A phenylalanine in a loop was the most distinctive residue of the site on this target, a DUF5666 domain-containing protein from Oceanirhabdus. Beside it lay further loop residues and a stretch of strands bearing a leucine, a glycine and an arginine. The binder was a helical minibinder of 83 residues. All structures and binding outcomes here were predictions, with no experimental measurements behind them.

Target sequence: MKMRHKVLFSTGLLFAGAALSGYFERNREDKVLVRGRVDKIFLDENRISEISVIGIKYDDTVKDKALIRLDNSTRIIRKFTNEIITSKCLKEDDLIEVIVEHDETDSNIIKPKKIILMT

Starting binder: SNLSPEEITRRAREILADFLRENGMIPILRSVVSRINSAPPDDEAAQELRRELKEYLQMVAASKGVEADADILLALVEEIVAQ

Computed backbone of the complex, before any changes:
């Protein structure tokens, strides 16, 4: 039994998906909700479930502090290297940016689109 | 404030150097600076990377109580990572 041409299928799908996403995003600006340090880390069932973030207000940020809900799907990316990191690596005093979709800034529960780890 | 520009710069240099070394950022930022400096002047990705680096440095300095011009901070980090 021979494996055949799996790479072509995957490559084609990725290009088509990226092109469509770019054309249909009308308010494409993700927002930086908060830029600051991890102040406290809260656990639920031995997993990080929430973090508090304290920073200062910048022209491009929405808030100077926030409570952020995390789950297993939360993407954490190291700044500059773009390494994907698990939430287990977060610690107090880490510097982060919390990125949200444009319409998420008014939610009582802040679930990020992604977190950029700057340390 | 009675702080001279020279004193602000010296304090910012110490803060940046200490923070970047403590957090293992020297090799990463050396690479970032190299990418920025080696790119053509109209390279959009390098322009964005330079802007992102300046914002990062301002955040680091502000977290330690120092407000300094982003271009000054960028010049300082270029010196720090070259060493």
């Amino acid at each position: 039994m021979k494996m055949r041409h799996k790479v072509l299928f995957s490559t084609g799908l990725l290009f088509a998906g990226a092109a469509l996403s770019g054309y249909f995003e009308r308010n494409r600006e993700d927002k930086v909700l908060v830029r600051g340090r991890v102040d406290k880390i809260f656990l639920d069932e031995n997993r990080i479930s929430e973090i508090s973030v304290i920073g200062i207000k910048y022209d491009d940020t929405v808030k100077d502090k926030a409570l952020i809900r995390l789950d297993n799907s939360t993407r954490i990316i190291r700044k500059f290297t773009n390494e994907i990191i698990t939430s287990k690596c977060l610690k107090e005093d880490d510097l982060i940016e919390v990125i949200v979709e444009h319409d998420e800034t008014d939610s009582n529960i802040i679930k990020p689109k992604k977190i950029i780890l700057m340390t | 404030s009675n702080l001279s520009p020279e004193e602000i710069t010296r304090r910012a240099r110490e803060i940046l150097a200490d923070f970047l070394r403590e957090n293992g950022m020297i090799p990463i930022l050396r690479s970032v600076v190299s990418r920025i400096n080696s790119a053509p002047p109209d390279d959009e990705a390098a322009q964005e990377l330079r802007r992102e680096l300046k914002e990062y440095l301002q955040m680091v300095a502000a977290s330690k109580g120092v407000e300094a011009d982003a271009d000054i901070l960028l010049a300082l980090v270029e010196e720090i990572v070259a060493q």

In the starting model, the binder's second and third helices gathered around the target's Phe80. The third also reached the target's strand residues Arg35 and Leu95, while the first lay against target Leu95 and Thr119. Each round made replacements in the parent sequence, meaning the best binder up to that point, and was judged against it.

The first round made L29F in helix 2, where the leucine had rested against the target's Phe80. Predicted binding to the target was lower. The variant could not be placed with confidence, so its contacts were unknown. Two aromatic rings can pair well, but a rigid ring may have fitted poorly in a space suited to leucine.

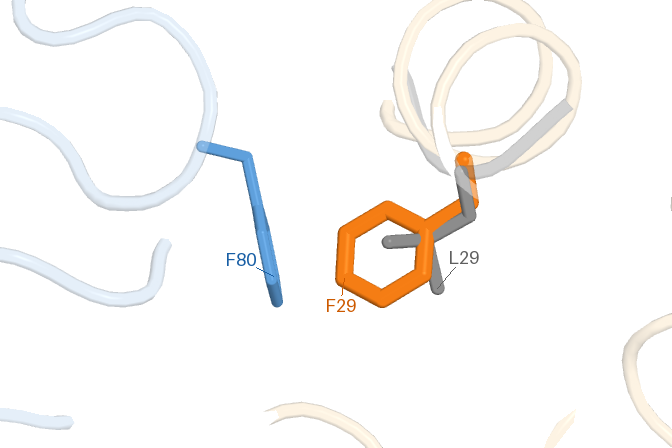
L29F overlaid on the parent's pose near target Phe80, with the old side chain in gray, the new one in orange and the target in blue. Dashes in these pictures mark polar contacts in a single prediction; a bond that most other predictions lack is treated as absent in the text.

F19S replaced a helix 1 ring that had touched the target's Leu95 and Thr119. It seemed to leave predicted affinity about intact. The serine made no consistent contact with the target, and the binder shifted position. The ring's contacts were apparently dispensable, perhaps because the shift compensated. The parent sequence was kept.

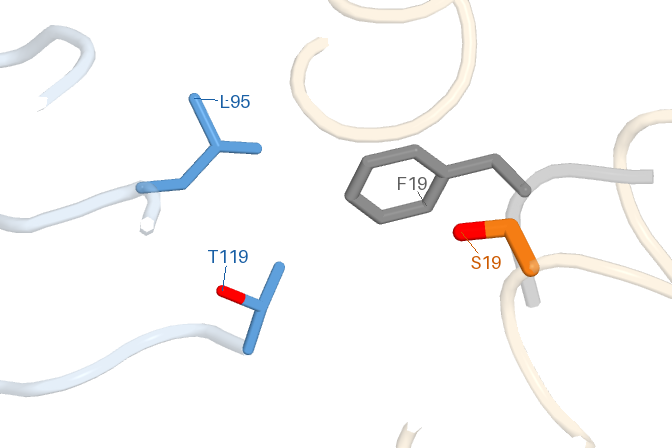
F19S beside target Leu95 and Thr119.

L49F changed a helix 3 leucine that also lay against target Phe80. It yielded a binder predicted to grip the target less firmly than the parent sequence. No reliable binding arrangement emerged. Since the replacement kept the position hydrophobic, shape or size was the likelier problem.

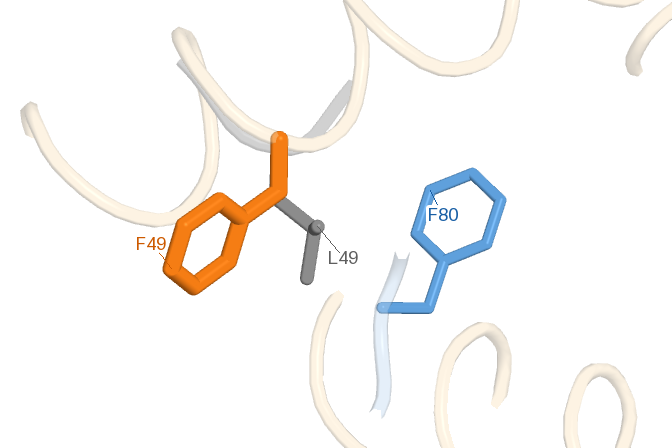
L49F overlaid on the parent's pose near target Phe80.

I28V shortened a helix 2 side chain that touched the target's Phe80 and Thr81. Relative to the parent sequence, predicted binding improved. Valine met the same residues, so the contacts did not explain the gain, though losing a methyl group may have let the helix settle more comfortably against the loop. The I28V variant became the parent sequence.

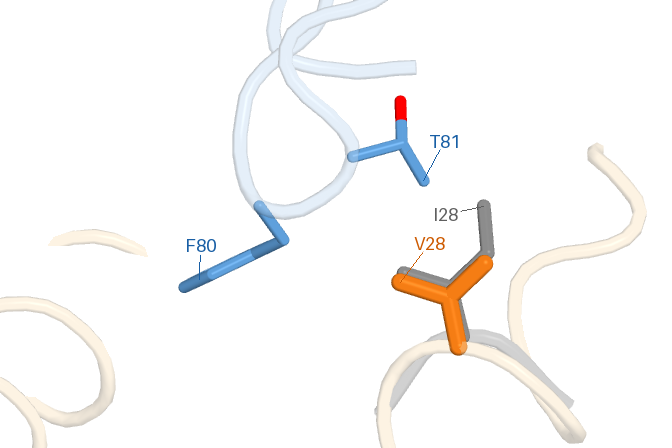
I28V beside target Phe80 and Thr81.

Next came N23Q in helix 1, where the asparagine had sat against target Thr119. The computed verdict was a large loss, and the binder's placement became uncertain. Glutamine carries the same amide one carbon farther out, which suggested that the position was sensitive to length, either against the target or within the binder's own fold.

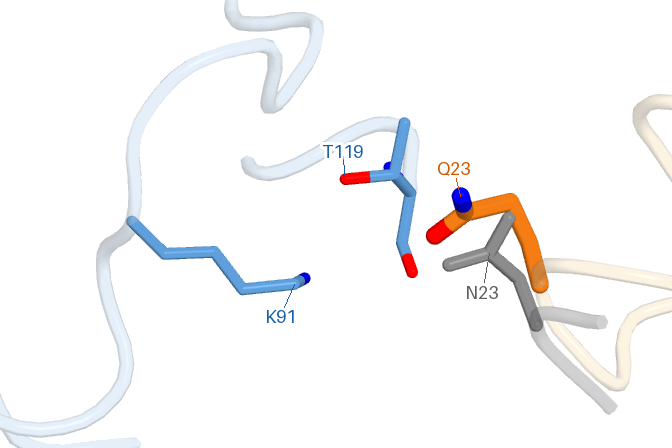
N23Q with target Lys91 and Thr119.

M59Q altered a helix 3 methionine that had spread across the target's Arg35, Gly36, Leu95, Ile96 and Met118. Per the model, it probably impaired recognition of the target severely. No dependable pose was found. Glutamine is about as long as methionine, so the likely cost was pressing a polar amide onto a largely nonpolar patch, where it would shed water without finding good hydrogen-bond partners.

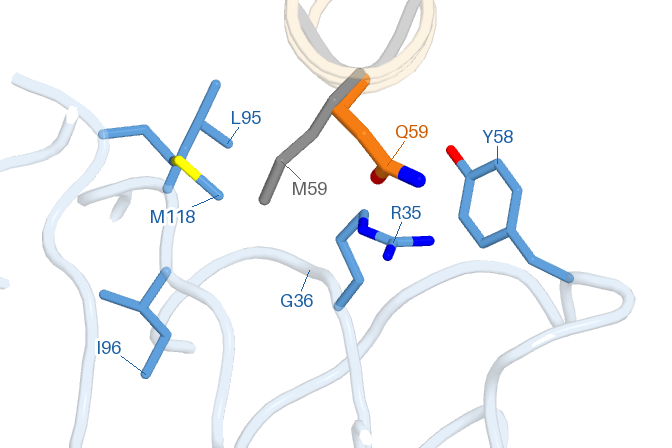
M59Q overlaid on the parent's pose near target Arg35, Gly36, Leu95, Ile96 and Met118.

V60L+S63I enlarged two helix 3 residues that both touched target Leu95. For this pair, modelled binding was lower. Both new side chains still met Leu95, and the isoleucine also reached the target's Gly36. Added hydrophobic contact was evidently not enough. The bulk may have disturbed how the helix sat on the strands, but neither replacement could be singled out.

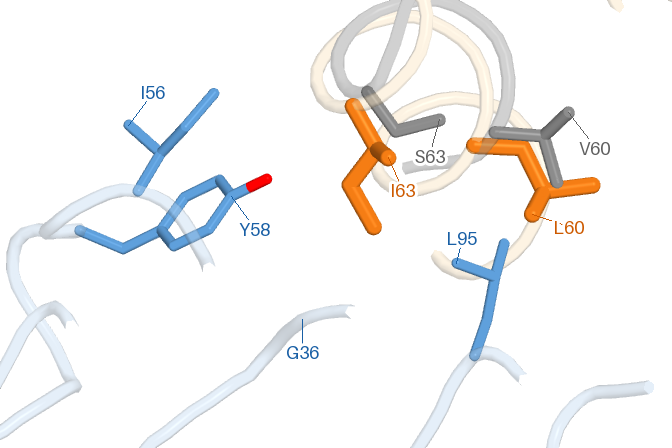
V60L+S63I near target Gly36 and Leu95, with the parent overlaid on the variant's pose.

L29R+M59S changed both the leucine against target Phe80 and the methionine over the target's strands. It seemed to diminish predicted affinity sharply, and the model could not settle on a complex. Arginine brought a charge to an aromatic contact, while serine was too short and polar to cover what methionine had. Either could have accounted for the loss.

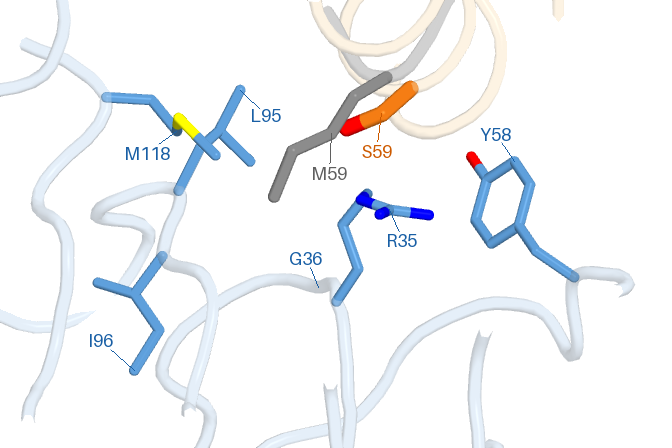
M59S, from L29R+M59S, overlaid on the parent's pose near target Arg35, Gly36, Leu95 and Met118.

V32W+L49V enlarged a helix 2 residue and shrank a helix 3 residue, both of which had touched target Phe80. The resulting binder was expected to grip the target far less firmly than the parent sequence. Its position on the target was unresolved. Bulk added on one side of a ring need not make up for bulk removed on another, and the pair probably distorted the pocket around it.

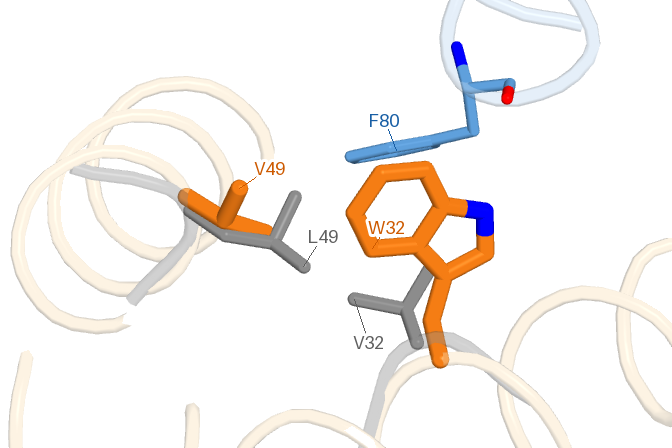
V32W+L49V overlaid on the parent's pose near target Phe80.

L29E put an acid in place of the helix 2 leucine that met target Phe80. Predicted binding deteriorated greatly, with no trustworthy pose to inspect. A carboxylate is costly to bury and pairs poorly with the electron-rich face of a phenyl ring. Taken with the phenylalanine and arginine variants, this suggested a need for an uncharged side chain of roughly leucine's shape.

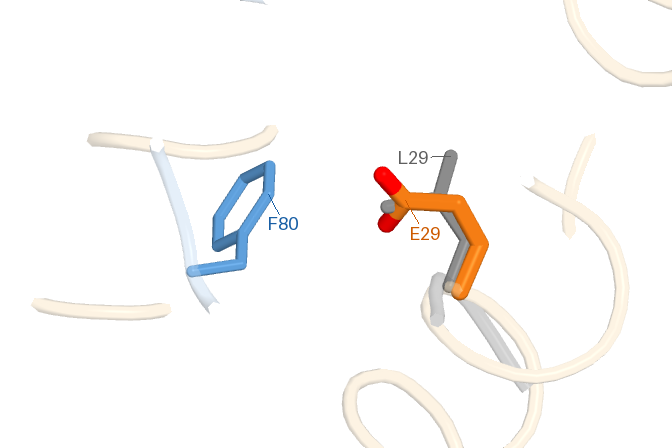
L29E overlaid on the parent's pose near target Phe80.

M25I replaced a helix 2 methionine that lay against target Thr119. The prediction came back as a large loss, and the docking was left in doubt. Both residues are hydrophobic, but isoleucine is shorter and branches next to the backbone. The position may have depended on methionine's reach and flexibility.

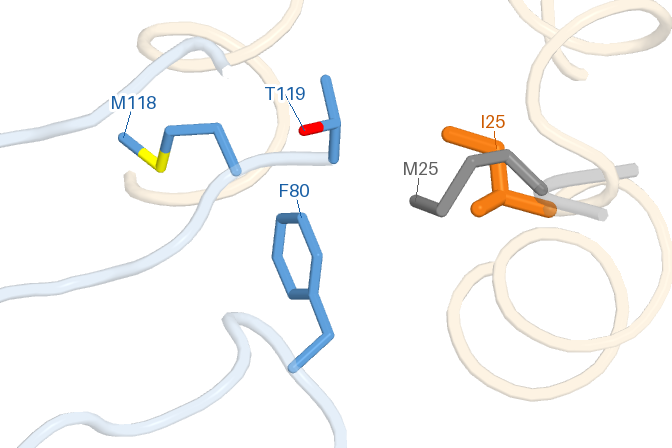
M25I with target Phe80, Met118 and Thr119.

E52W+Y56W placed two tryptophans in helix 3. The glutamate had formed a salt bridge with target Lys79. The tyrosine had touched target Phe80 and Met118 and hydrogen-bonded to the backbone of Met118. According to the model, the pair probably impaired recognition badly, and no clear binding mode remained. Losing the salt bridge or crowding large rings a helical turn apart could have been responsible, so the round said little about either tryptophan alone.

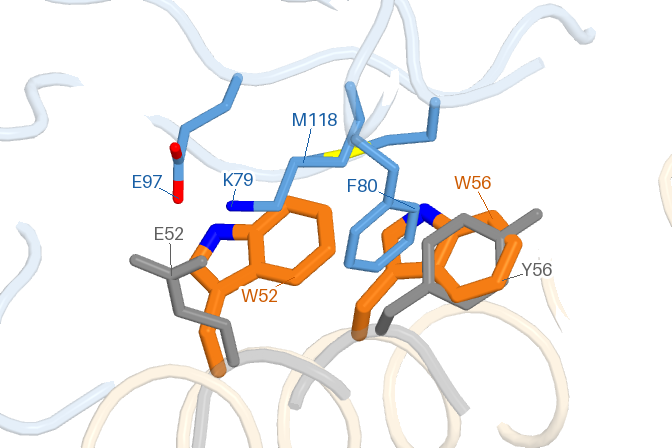
E52W+Y56W overlaid on the parent's pose near target Lys79, Phe80 and Met118.

V32L+S63Y enlarged the helix 2 valine against target Phe80 and the helix 3 serine against target Leu95. Computed binding was lower. The new residues kept those partners, and the tyrosine also reached target Arg37. Elsewhere, however, binder Phe19 lost touch with Leu95, and binder Leu49 with Phe80. The larger side chains may have propped the binder away from the surface, trading existing contacts for a new one.

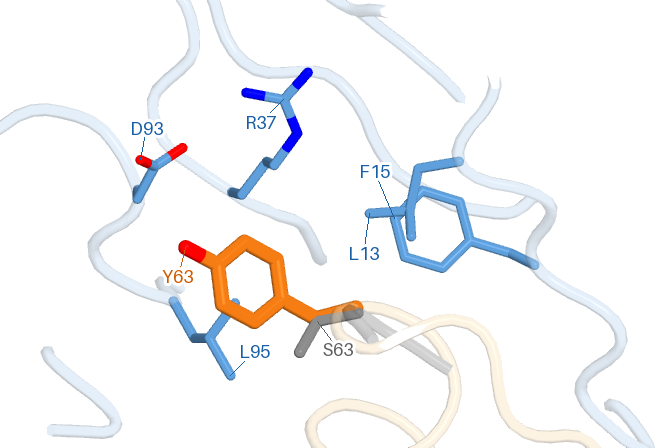
S63Y, from V32L+S63Y, near target Arg37 and Leu95, with the parent overlaid on the variant's pose.

A62P changed a helix 3 alanine that only grazed the target's Ile56. It appeared to diminish modelled affinity greatly, and the binder could not be positioned reliably. So slight a contact was an unlikely explanation. Proline lacks the backbone hydrogen that a helix needs for its hydrogen bonding, and it probably disrupted the helix carrying binder Tyr56 and Met59.

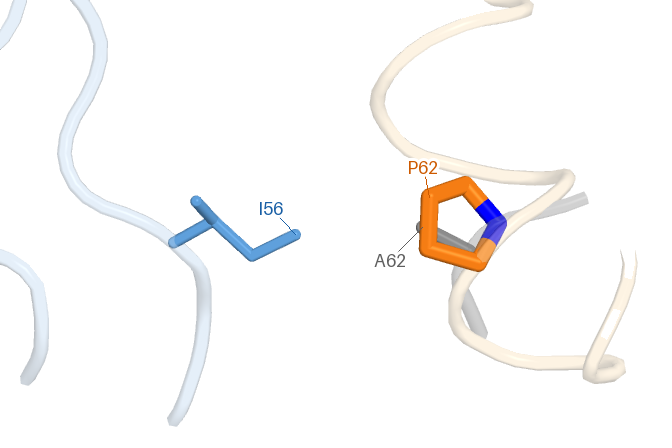
A62P overlaid on the parent's pose near target Ile56.

L49F+A62V combined replacements of the leucine against target Phe80 and the alanine skimming target Ile56. It gave a binder predicted to hold the target far less firmly than the parent sequence. No credible pose was obtained. L49F had already been unfavorable alone, and valine, a poorer helix former than alanine, may have added to the cost. The parent sequence differed between those two rounds, so that reading was tentative.

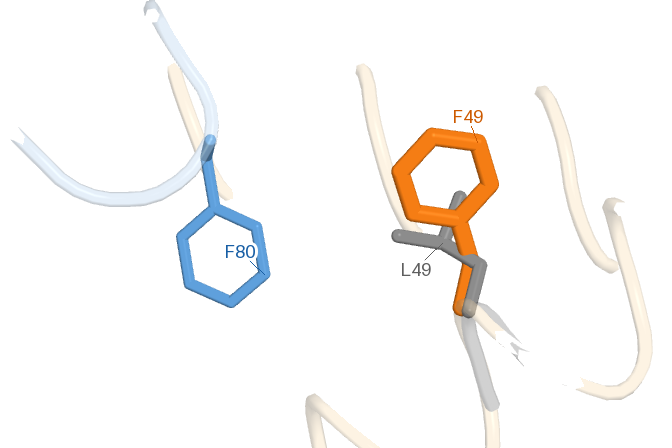
L49F, from L49F+A62V, overlaid on the parent's pose near target Phe80.

L49A+E55A trimmed two helix 3 side chains. The leucine had touched target Phe80, and the glutamate had formed a salt bridge with target Arg35 while lying near the like-charged target Asp60. Relative to the parent sequence, predicted binding deteriorated steeply. The complex was too uncertain to read. Any relief of charge repulsion was presumably outweighed by a gap beside Phe80, the missing salt bridge, or both.

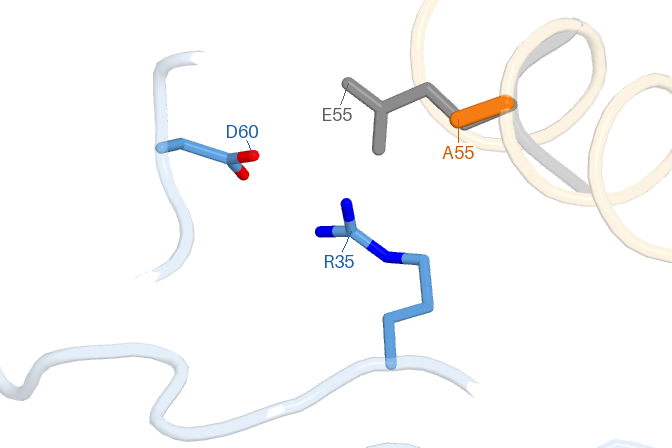
E55A, from L49A+E55A, overlaid on the parent's pose near target Arg35 and Asp60.

Y56W+M59F changed two residues on the same face of helix 3. The tyrosine had met target Phe80 and Met118, with a hydrogen bond to the latter's backbone, and the methionine had covered target Arg35, Gly36, Leu95, Ile96 and Met118. The computed verdict was a large gain. Tryptophan kept the tyrosine's partners and the backbone hydrogen bond, which its ring NH is suited to donate. Phenylalanine kept the methionine's partners apart from Ile96.

Broader, flatter side chains probably covered the same surface more snugly, particularly over the target's Gly36, which has no side chain to obstruct a ring. Neither replacement was tested alone, so the credit belonged to the pair. The result did suggest that the earlier E52W+Y56W loss arose from E52W or from that particular combination. Both replacements were carried forward.

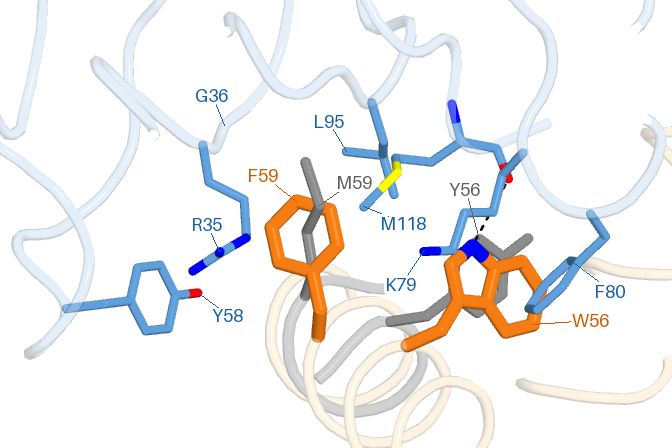
Y56W+M59F with target Arg35, Gly36, Phe80, Leu95 and Met118.

The best design overall was therefore I28V+Y56W+M59F. It was predicted to bind far better than the starting binder, and its interface was modelled with confidence.

Final binder: SNLSPEEITRRAREILADFLRENGMIPVLRSVVSRINSAPPDDEAAQELRRELKEWLQFVAASKGVEADADILLALVEEIVAQ

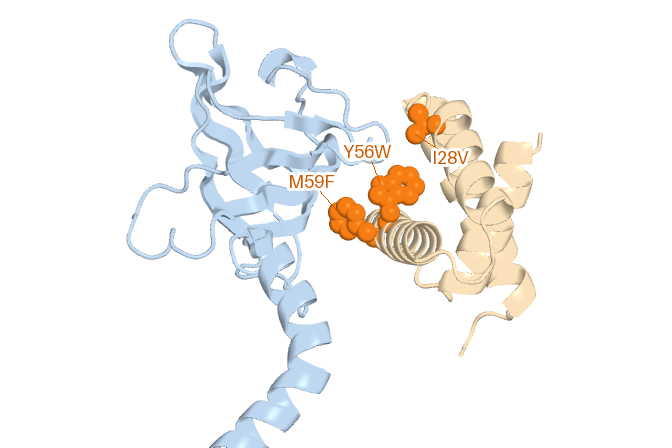
The final complex, with the target in pale blue, the binder in pale orange and the side chains changed from the start as orange spheres.

The predictions favored a close hydrophobic fit around the target's Phe80, formed by binder Leu29, Val32, Leu49 and Trp56, with the small Val28 against neighboring target Thr81. They also favored aromatic residues together on helix 3: Trp56 spanning target Phe80 and Met118 while hydrogen-bonding to the Met118 backbone, and Phe59 covering target Arg35, Gly36, Leu95 and Met118. Near target Thr119, the binder's Asn23 and Met25 were best kept, since even similar side chains fared much worse, whereas its Phe19 appeared dispensable. The starting salt bridges from binder Glu52 and Glu55 were not among the final contacts, and their value was never tested in isolation.

On the binder, the predictions argued against a ring or a charge at position 29, a ring at 49, a polar side chain at 59 and proline within helix 3. With less certainty, because these came only in pairs, they also disfavored shrinking Leu49 or enlarging Val32, Val60 or Ser63. Overall, they favored modest aliphatic side chains around the target's loop phenylalanine and broad aromatic ones reaching across its Met118 and the adjoining strands.